Nanobody design against a bacterial glyoxalase-like domain-containing protein

The target was a bacterial glyoxalase-like domain-containing protein, or possibly one domain of it: MTQVARRMGAVFVDRCSQSWIVRDPDGNFWILPSAADGWRRRQPYDADKSDHLEPVPAHYRTMLGLPF

The starting nanobody, numbered sequentially rather than by an antibody scheme, was: QVQLQESGGGTVQPGGSLKLSCSAAPEAGYTILAMGWFRQAPGQEREFVAGIRGSSGSTYYADSVKGRFTISRDNAMNAVYLQMNSVKAEDTAVYYCAALFYDVEKKGLDDPDYWGQGTQVTVSS

Structure prediction before any mutation:
Amino acid sequence: MTQVARRMGAVFVDRCSQSWIVRDPDGNFWILPSAADGWRRRQPYDADKSDHLEPVPAHYRTMLGLPF
Amino acid sequence: QVQLQESGGGTVQPGGSLKLSCSAAPEAGYTILAMGWFRQAPGQEREFVAGIRGSSGSTYYADSVKGRFTISRDNAMNAVYLQMNSVKAEDTAVYYCAALFYDVEKKGLDDPDYWGQGTQVTVSS
Repeated sequence: MTQVARRMGAVFVDRCSQSWIVRDPDGNFWILPSAADGWRRRQPYDADKSDHLEPVPAHYRTMLGLPF
Repeated sequence: QVQLQESGGGTVQPGGSLKLSCSAAPEAGYTILAMGWFRQAPGQEREFVAGIRGSSGSTYYADSVKGRFTISRDNAMNAVYLQMNSVKAEDTAVYYCAALFYDVEKKGLDDPDYWGQGTQVTVSS
């Protein structure tokens, strides 16, 4: 994972689990649970699985309730 | 290929109400991860209005519409609605539906940059 290619706040779907995955501005990856308050209940995502990630267009980020 | 069909736009007086609809008709083997509404007023960038996540039904609203607009979903019809109450002149815009589809067979997103055609809402006295 390169610092140069990273955009501030990015959204993905994990192809295997279909979970929403978020990269925060510090470069940490999180699983957003399907329940309400997903950001509050986020869990760490293993960055070694980053080849499972499919990028989601940035405009869908607004639907996730993120603080960034 | 997935289609989005928007309807319900029109002219409404300030303080009035209007309900927008967006239907998705995905083929078998697709799931809808999110649906939502965006709008674009003349001379401005397209902005988020309201969204709903497909799995939990969690809803999100832009601050400018909170308390006035309500997004809802009909799971049986794969449709999303935007109830617009207490409308203001500032709500005049083309409203776009967007939906994020996951293709279970291909294990990937289907046409994730797709937008609906838009429906005009005009608030005028």

All structures and outcomes here were predicted by computation, and none was checked by experiment.

The first trial made Y102V in the binder's CDR3. Once it was in the sequence, predicted affinity was far lower, and the starting design remained the incumbent. Tyr102 had packed against target Val13 and Gln18 and hydrogen-bonded to the backbone of target Arg15. The variant could not be placed reliably on the target, perhaps because valine was too short to reach that patch.

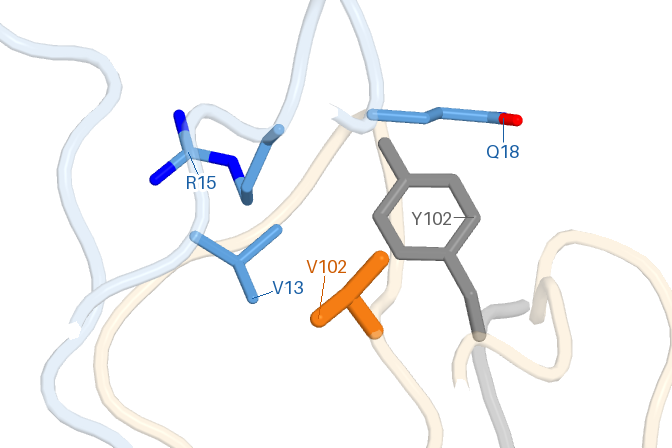
Y102V beside target Val13, Arg15 and Gln18, with the old side chain gray, the new one orange and target residues blue. Dashes in these pictures mark polar contacts in a single prediction; the text counts only contacts that most of the models share.

The binder bearing Y60M and G108T was predicted to outperform the incumbent and replaced it. In CDR2, Tyr60 had lain against target Met63, Leu64 and Gly65, whereas methionine kept only Met63. In CDR3, Gly108 had grazed target Glu54, and threonine formed a hydrogen bond to it. That bond may have outweighed the lost packing, but neither mutation was tried alone.

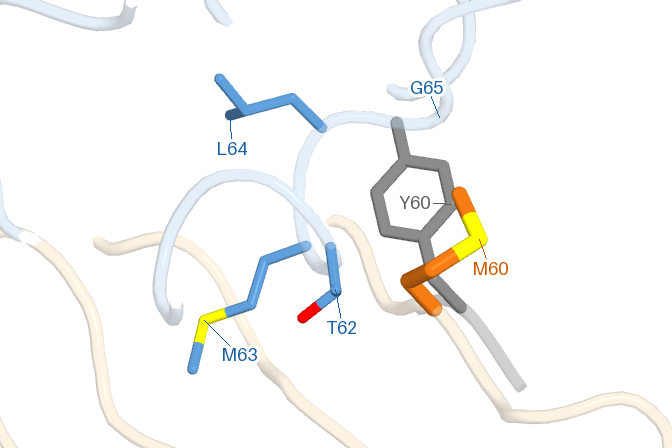
Y60M beside target Thr62, Met63, Leu64 and Gly65.

The next trial assessed S58Y in CDR2, and the computed verdict was inconsequential. Ser58 had only brushed target Ser34, Ala35 and Ala36, while tyrosine rested on Ala36 and hydrogen-bonded to its backbone. Binder Ser56, however, lost its bond to the backbone of target Ser34, possibly cancelling the gain. The mutation was not kept.

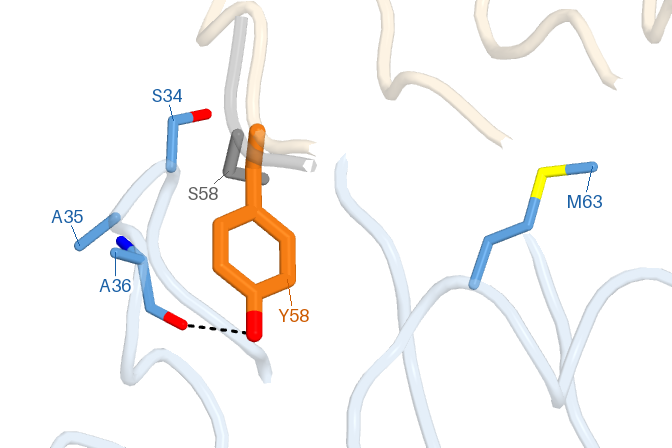
S58Y beside target Ser34, Ala35, Ala36 and Met63.

With L33V, R53D and S56D in place, modelled affinity fell sharply, and the set was dropped. In CDR1, residue 33 switched from target Val13 to Trp20. In CDR2, Asp53 retained a hydrogen bond to the backbone of target Ala35 but packed there instead of on target Leu64. Asp56 lost serine's bond and packing with target Ser34. Two nearby carboxylates may have suited this stretch of backbone carbonyls poorly.

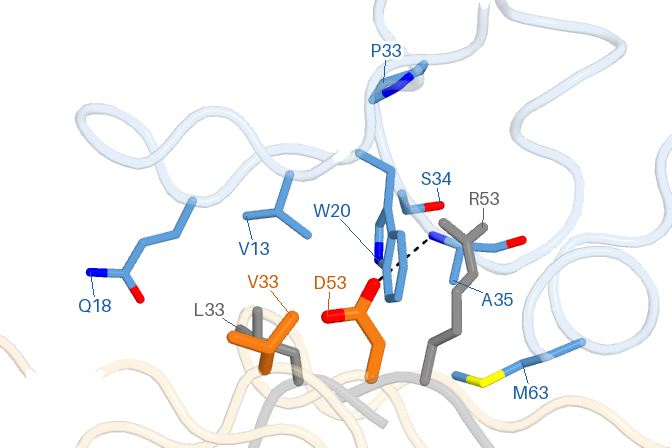
R53D and L33V with target Val13, Trp20, Ser34 and Ala35.

The binder carrying L33F, S55D and L100R fell far short of the incumbent in the prediction and had no dependable binding mode. Leu33 had contacted target Val13, and Ser55 in CDR2 had skimmed target Ser34. Leu100 in CDR3 had sat among target Trp20, Val56 and Tyr60, with its backbone bonded to that tyrosine. A charge in so hydrophobic a site was a plausible, though unisolated, cause.

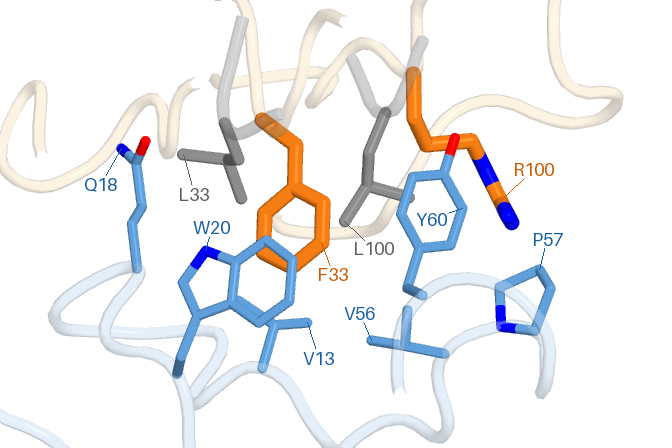
L33F and L100R with target Val13, Trp20, Val56 and Tyr60.

For T31I with G36R, both in CDR1, the computed verdict was strongly detrimental, and no credible complex emerged. Thr31 had been in marginal contact with target Gln18, as had Gly36 with target Met63. With so little contact to lose, crowding by the long arginine was one possible explanation.

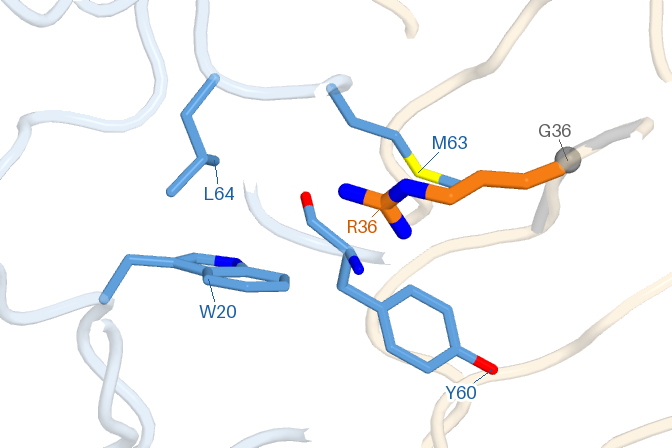
G36R laid onto the earlier design's pose, near target Trp20, Tyr60, Met63 and Leu64.

Once S58G, M60S and K107I were introduced, expected affinity was much lower and the binder's placement became uncertain. Ser58 had lain at the fringe of target Ser34 to Ala36, and Lys107 in CDR3 had scarcely reached target Arg15 and Glu54. Only Met60 had packed firmly, against target Met63, so shrinking it to a polar serine may have mattered most.

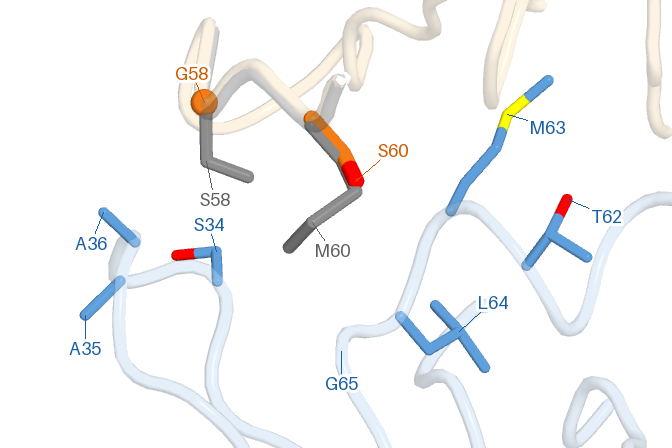
M60S and S58G laid onto the earlier pose, near target Ser34 to Ala36 and Thr62 to Gly65.

The binder bearing I52M was predicted to perform like the incumbent, which was retained. Both side chains at this CDR2 position made only glancing contact with target Met63. Binder Thr31 gained a hydrogen bond to target Gln18 and binder Leu33 gained packing on target Trp20, without evident benefit.

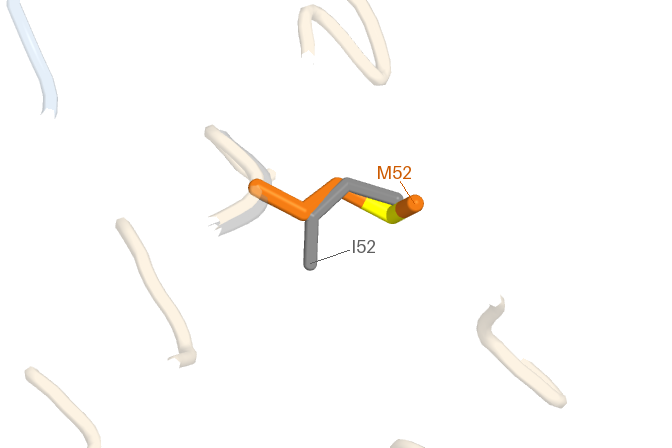
I52M, with no target residue close enough to be drawn.

A trial of Y102P with P112N, both in CDR3, returned a strongly unfavorable prediction. Pro102 still met target Gln18 but lost tyrosine's packing and hydrogen bond at target Arg15. Asn112 gave up proline's contact with target Pro57, although binder Leu100 and Asp113 now touched that residue. Binder Phe38, Arg53 and Ala98 also lost contacts, suggesting that relocating a proline disturbed the wider interface.

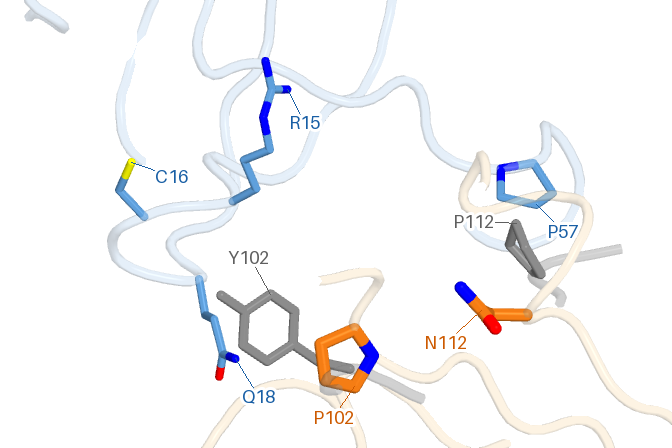
Y102P and P112N with target Arg15, Cys16, Gln18 and Pro57.

With Y102F in the sequence, predicted affinity was higher, and this variant became the incumbent. Phenylalanine gave up the hydrogen bond to the backbone of target Arg15, kept the packing on Arg15 and Gln18, and added target Val13. Binder Thr31 also bonded to target Gln18, and binder Leu33 met target Trp20. The site apparently valued the aromatic ring more than the hydroxyl.

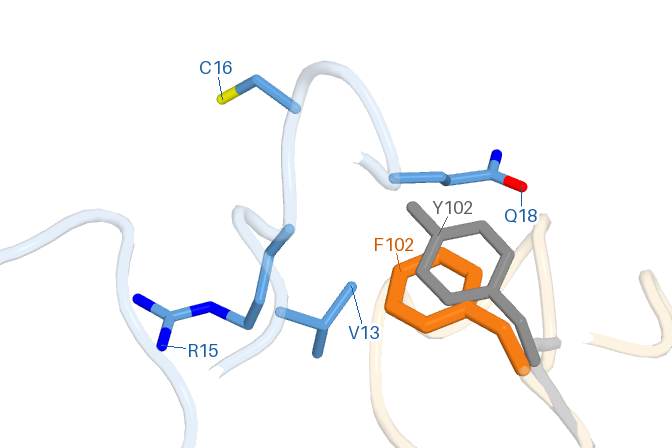
Y102F beside target Val13, Arg15, Cys16 and Gln18.

The binder bearing G36D, S58Q and F102M was predicted to underperform the incumbent badly and could not be positioned with confidence. Gly36 had lain just within reach of target Met63, Ser58 had rested on target Ala36, and Phe102 had covered target Val13, Arg15 and Gln18. Burying an acid or losing the ring could each have contributed.

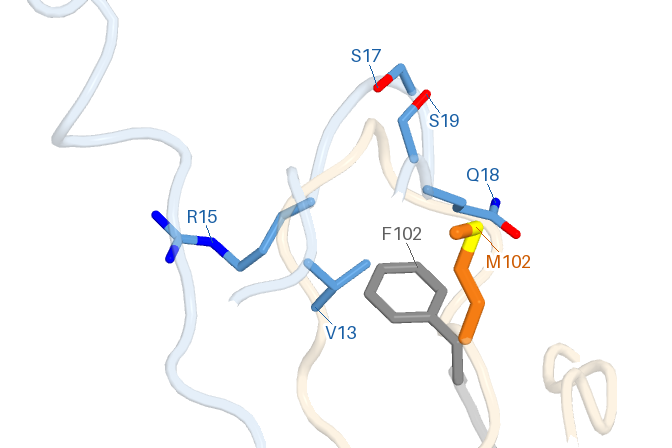
F102M laid onto the earlier pose, near target Val13, Arg15 and Gln18.

I32V, S58E and M60F were assessed together; the computed verdict was beneficial, and all three entered the incumbent. Residue 32 in CDR1 made no consistent target contact before or after. Phe60 extended methionine's packing from target Met63 to Leu64 and Gly65, as might suit a broad nonpolar ring. Glu58 stayed on target Ala36 and hydrogen-bonded to the backbone of target Asp37, despite the nearby like charge.

Elsewhere, the backbone of binder Leu33 bonded to target Trp20, and binder Arg53 bonded to the backbone of target Leu32. Binder Ala34 traded target Trp20 for Met63, and binder Ser56 lost its bond to target Ser34. The gain could not be assigned to any one mutation.

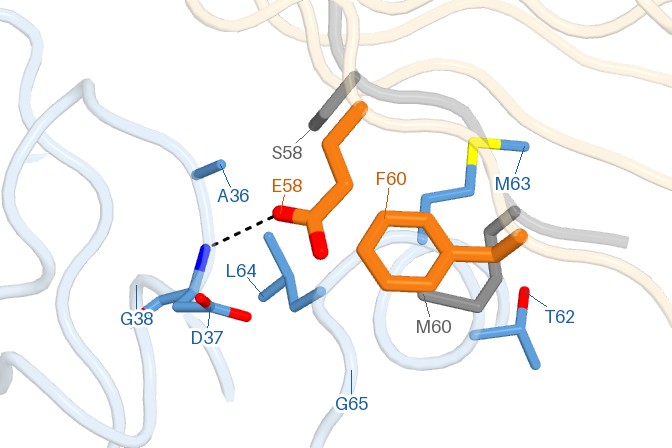
M60F and S58E with target Ala36 to Gly38 and Thr62 to Gly65.

Once R53L, L109H and P112I were present, modelled affinity dropped steeply and no trustworthy complex remained. Arg53 had hydrogen-bonded to the backbone of target Leu32, Pro33 and Ala35, which a leucine side chain could not do. In CDR3, Leu109 had packed against target Val13, Glu54 and Val56, and Pro112 against target Pro57, so the loss may have had several sources.

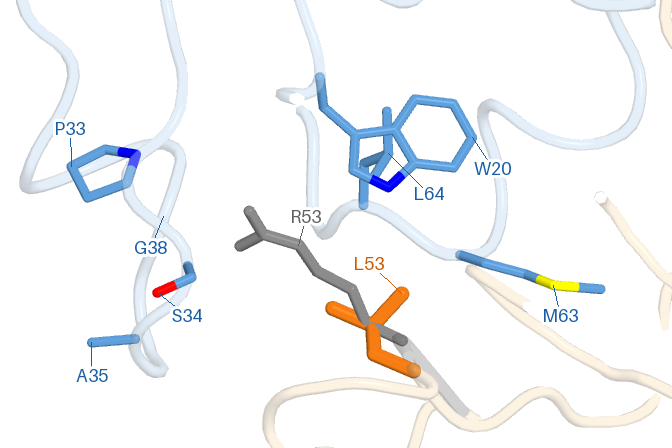
R53L laid onto the earlier pose, near target Trp20, Pro33, Ala35 and Leu64.

The binder with F60L, L100V and F102D trailed the incumbent by a wide predicted margin, its orientation unresolved. Phe60 had covered target Met63 to Gly65, Leu100 had met target Trp20, Val56 and Tyr60, and Phe102 had lain on target Val13, Arg15 and Gln18. Every replacement was smaller and one was charged, which probably thinned the hydrophobic packing.

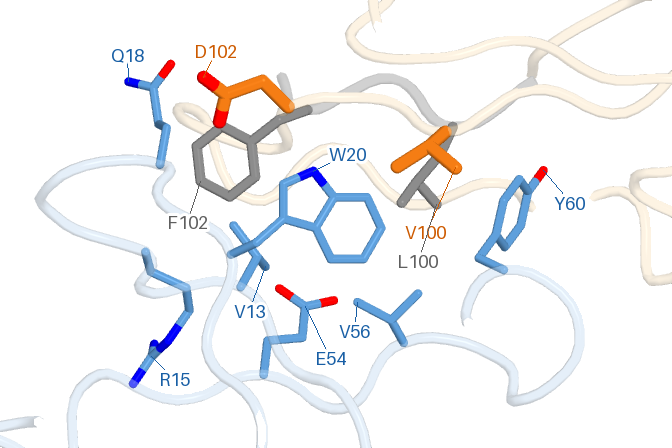
L100V and F102D laid onto the earlier pose, near target Val13, Arg15, Trp20, Val56 and Tyr60.

P112F was tried alone, and the computed verdict was severely detrimental. Proline had rested against target Pro57, whereas phenylalanine found no stable partner. Contacts shifted as far away as CDR2, where Arg53 and Ser55 lost bonds to the backbone of target Leu32 and Ser34, respectively. Proline's compact, rigid ring may have held CDR3 in a shape that seated the whole binder.

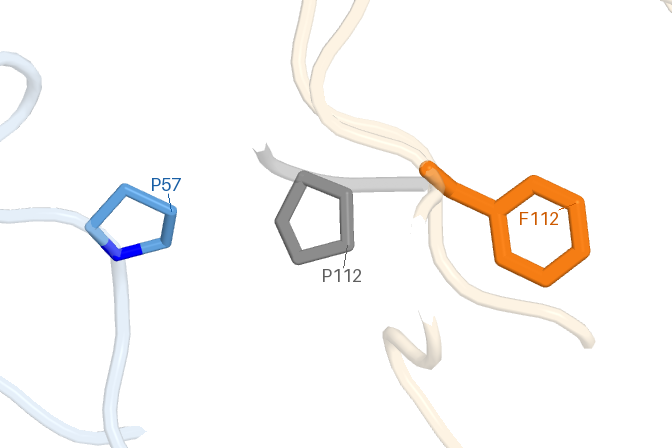
P112F beside target Pro57.

With G36Y in the sequence, expected affinity was far lower, and the model found no convincing bound arrangement. Glycine had hardly touched target Met63, so lost contacts did not explain the result. Together with the arginine and aspartate variants, it suggested that this position had little room for a side chain.

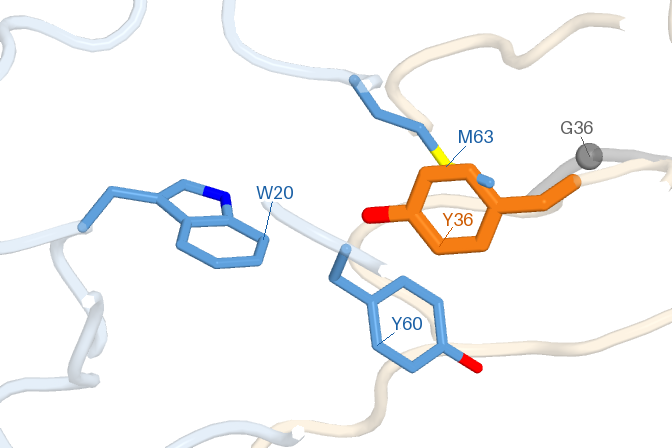
G36Y laid onto the earlier pose, near target Trp20, Tyr60 and Met63.

The binder bearing S56D, F60L and L109K was predicted to do much worse than the incumbent and lacked a reliable placement. Ser56 had sat against target Ala35 and Ala36, Phe60 against target Met63 to Gly65, and Leu109 against target Val13, Glu54 and Val56. Lysine might have paired with Glu54, but it probably matched the two valines poorly; its effect was not separated from the others.

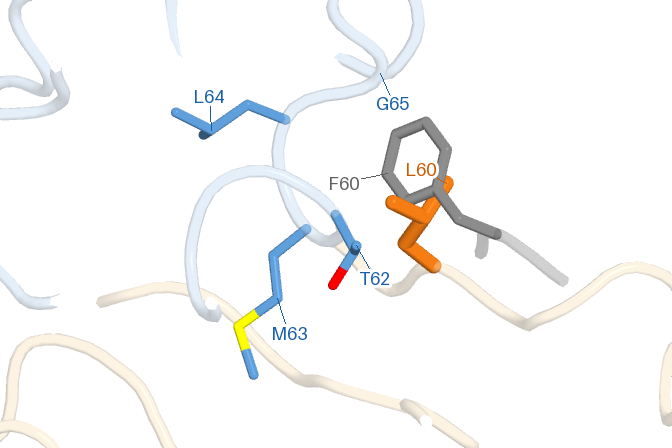
F60L beside target Thr62, Met63, Leu64 and Gly65.

For F60Y with L109P, the predicted effect was very harmful. Binder Tyr60 kept target Met63 and Leu64 but lost Gly65. Pro109 still touched target Glu54 but lost both target valines and the backbone hydrogen bond to Glu54, consistent with proline having no amide hydrogen. Among other shifts, binder Leu100 gained a backbone bond to target Tyr60 while binder Ala98 lost its packing there.

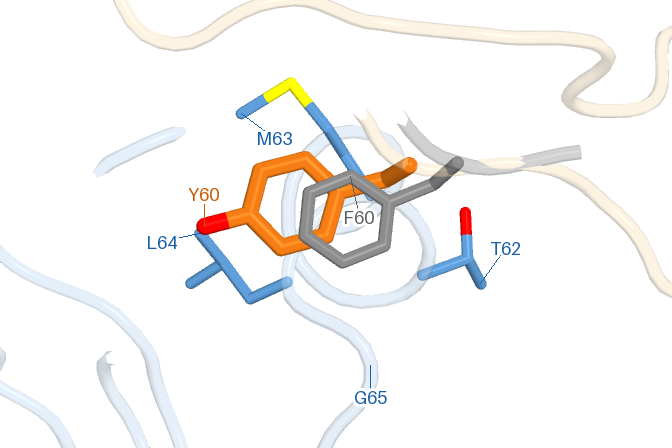
F60Y beside target Thr62, Met63, Leu64 and Gly65.

Once L33N, R53G and L109P were in place, predicted affinity was far lower, with no well-defined complex. Leu33 had packed against target Val13 and Trp20, a surface probably ill suited to polar asparagine. Glycine removed the arginine side chain from the target's Leu32 to Ala35 stretch, and proline could not donate Leu109's backbone bond to target Glu54. Any of these could have contributed.

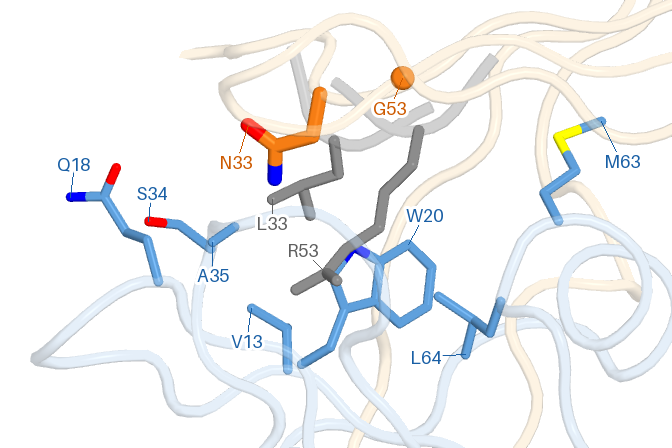
R53G and L33N laid onto the earlier pose, near target Val13, Trp20, Ala35 and Leu64.

The best design overall carried I32V, S58E, Y60F, Y102F and G108T, and was predicted to be far better than the start: QVQLQESGGGTVQPGGSLKLSCSAAPEAGYTVLAMGWFRQAPGQEREFVAGIRGSSGETFYADSVKGRFTISRDNAMNAVYLQMNSVKAEDTAVYYCAALFFDVEKKTLDDPDYWGQGTQVTVSS

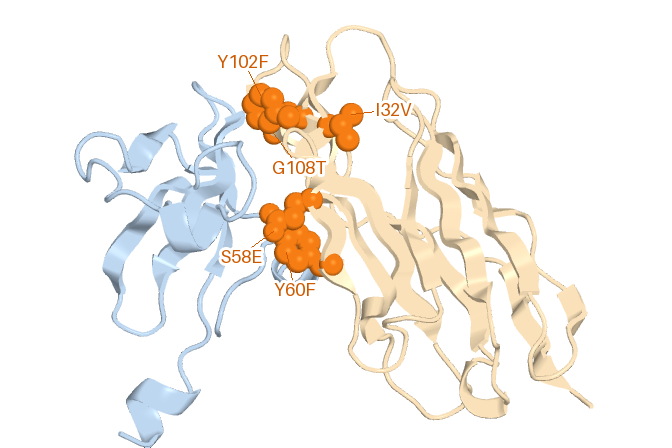
The final complex, with the target pale blue, the binder pale orange and side chains that differ from the start as orange spheres.

The predictions favored a binder that covered the target's hydrophobic patches with nonpolar side chains. These were phenylalanine at 60 against target Met63 to Gly65, phenylalanine at 102 against target Val13, Arg15 and Gln18, and leucines at 33, 100 and 109 across target Val13, Trp20, Val56 and Tyr60. Framework Phe38, Phe48 and Trp115, never varied, covered target His59, Thr62 and Met63. Hydrogen bonds ran from binder Arg53, Ser55 and Glu58 to the target backbone between Leu32 and Asp37, and from binder Thr108 and the Leu109 backbone to target Glu54. Of the retained mutations, only Y102F was shown to help the prediction on its own.

Single mutations argued for keeping the binder's Gly36 small, Pro112 compact and position 102 aromatic. With less certainty, because they came in combinations, the predictions also disfavored replacing Arg53, putting proline or a charge at 109, putting a charge at 100, and making the other hydrophobic contacts smaller or more polar.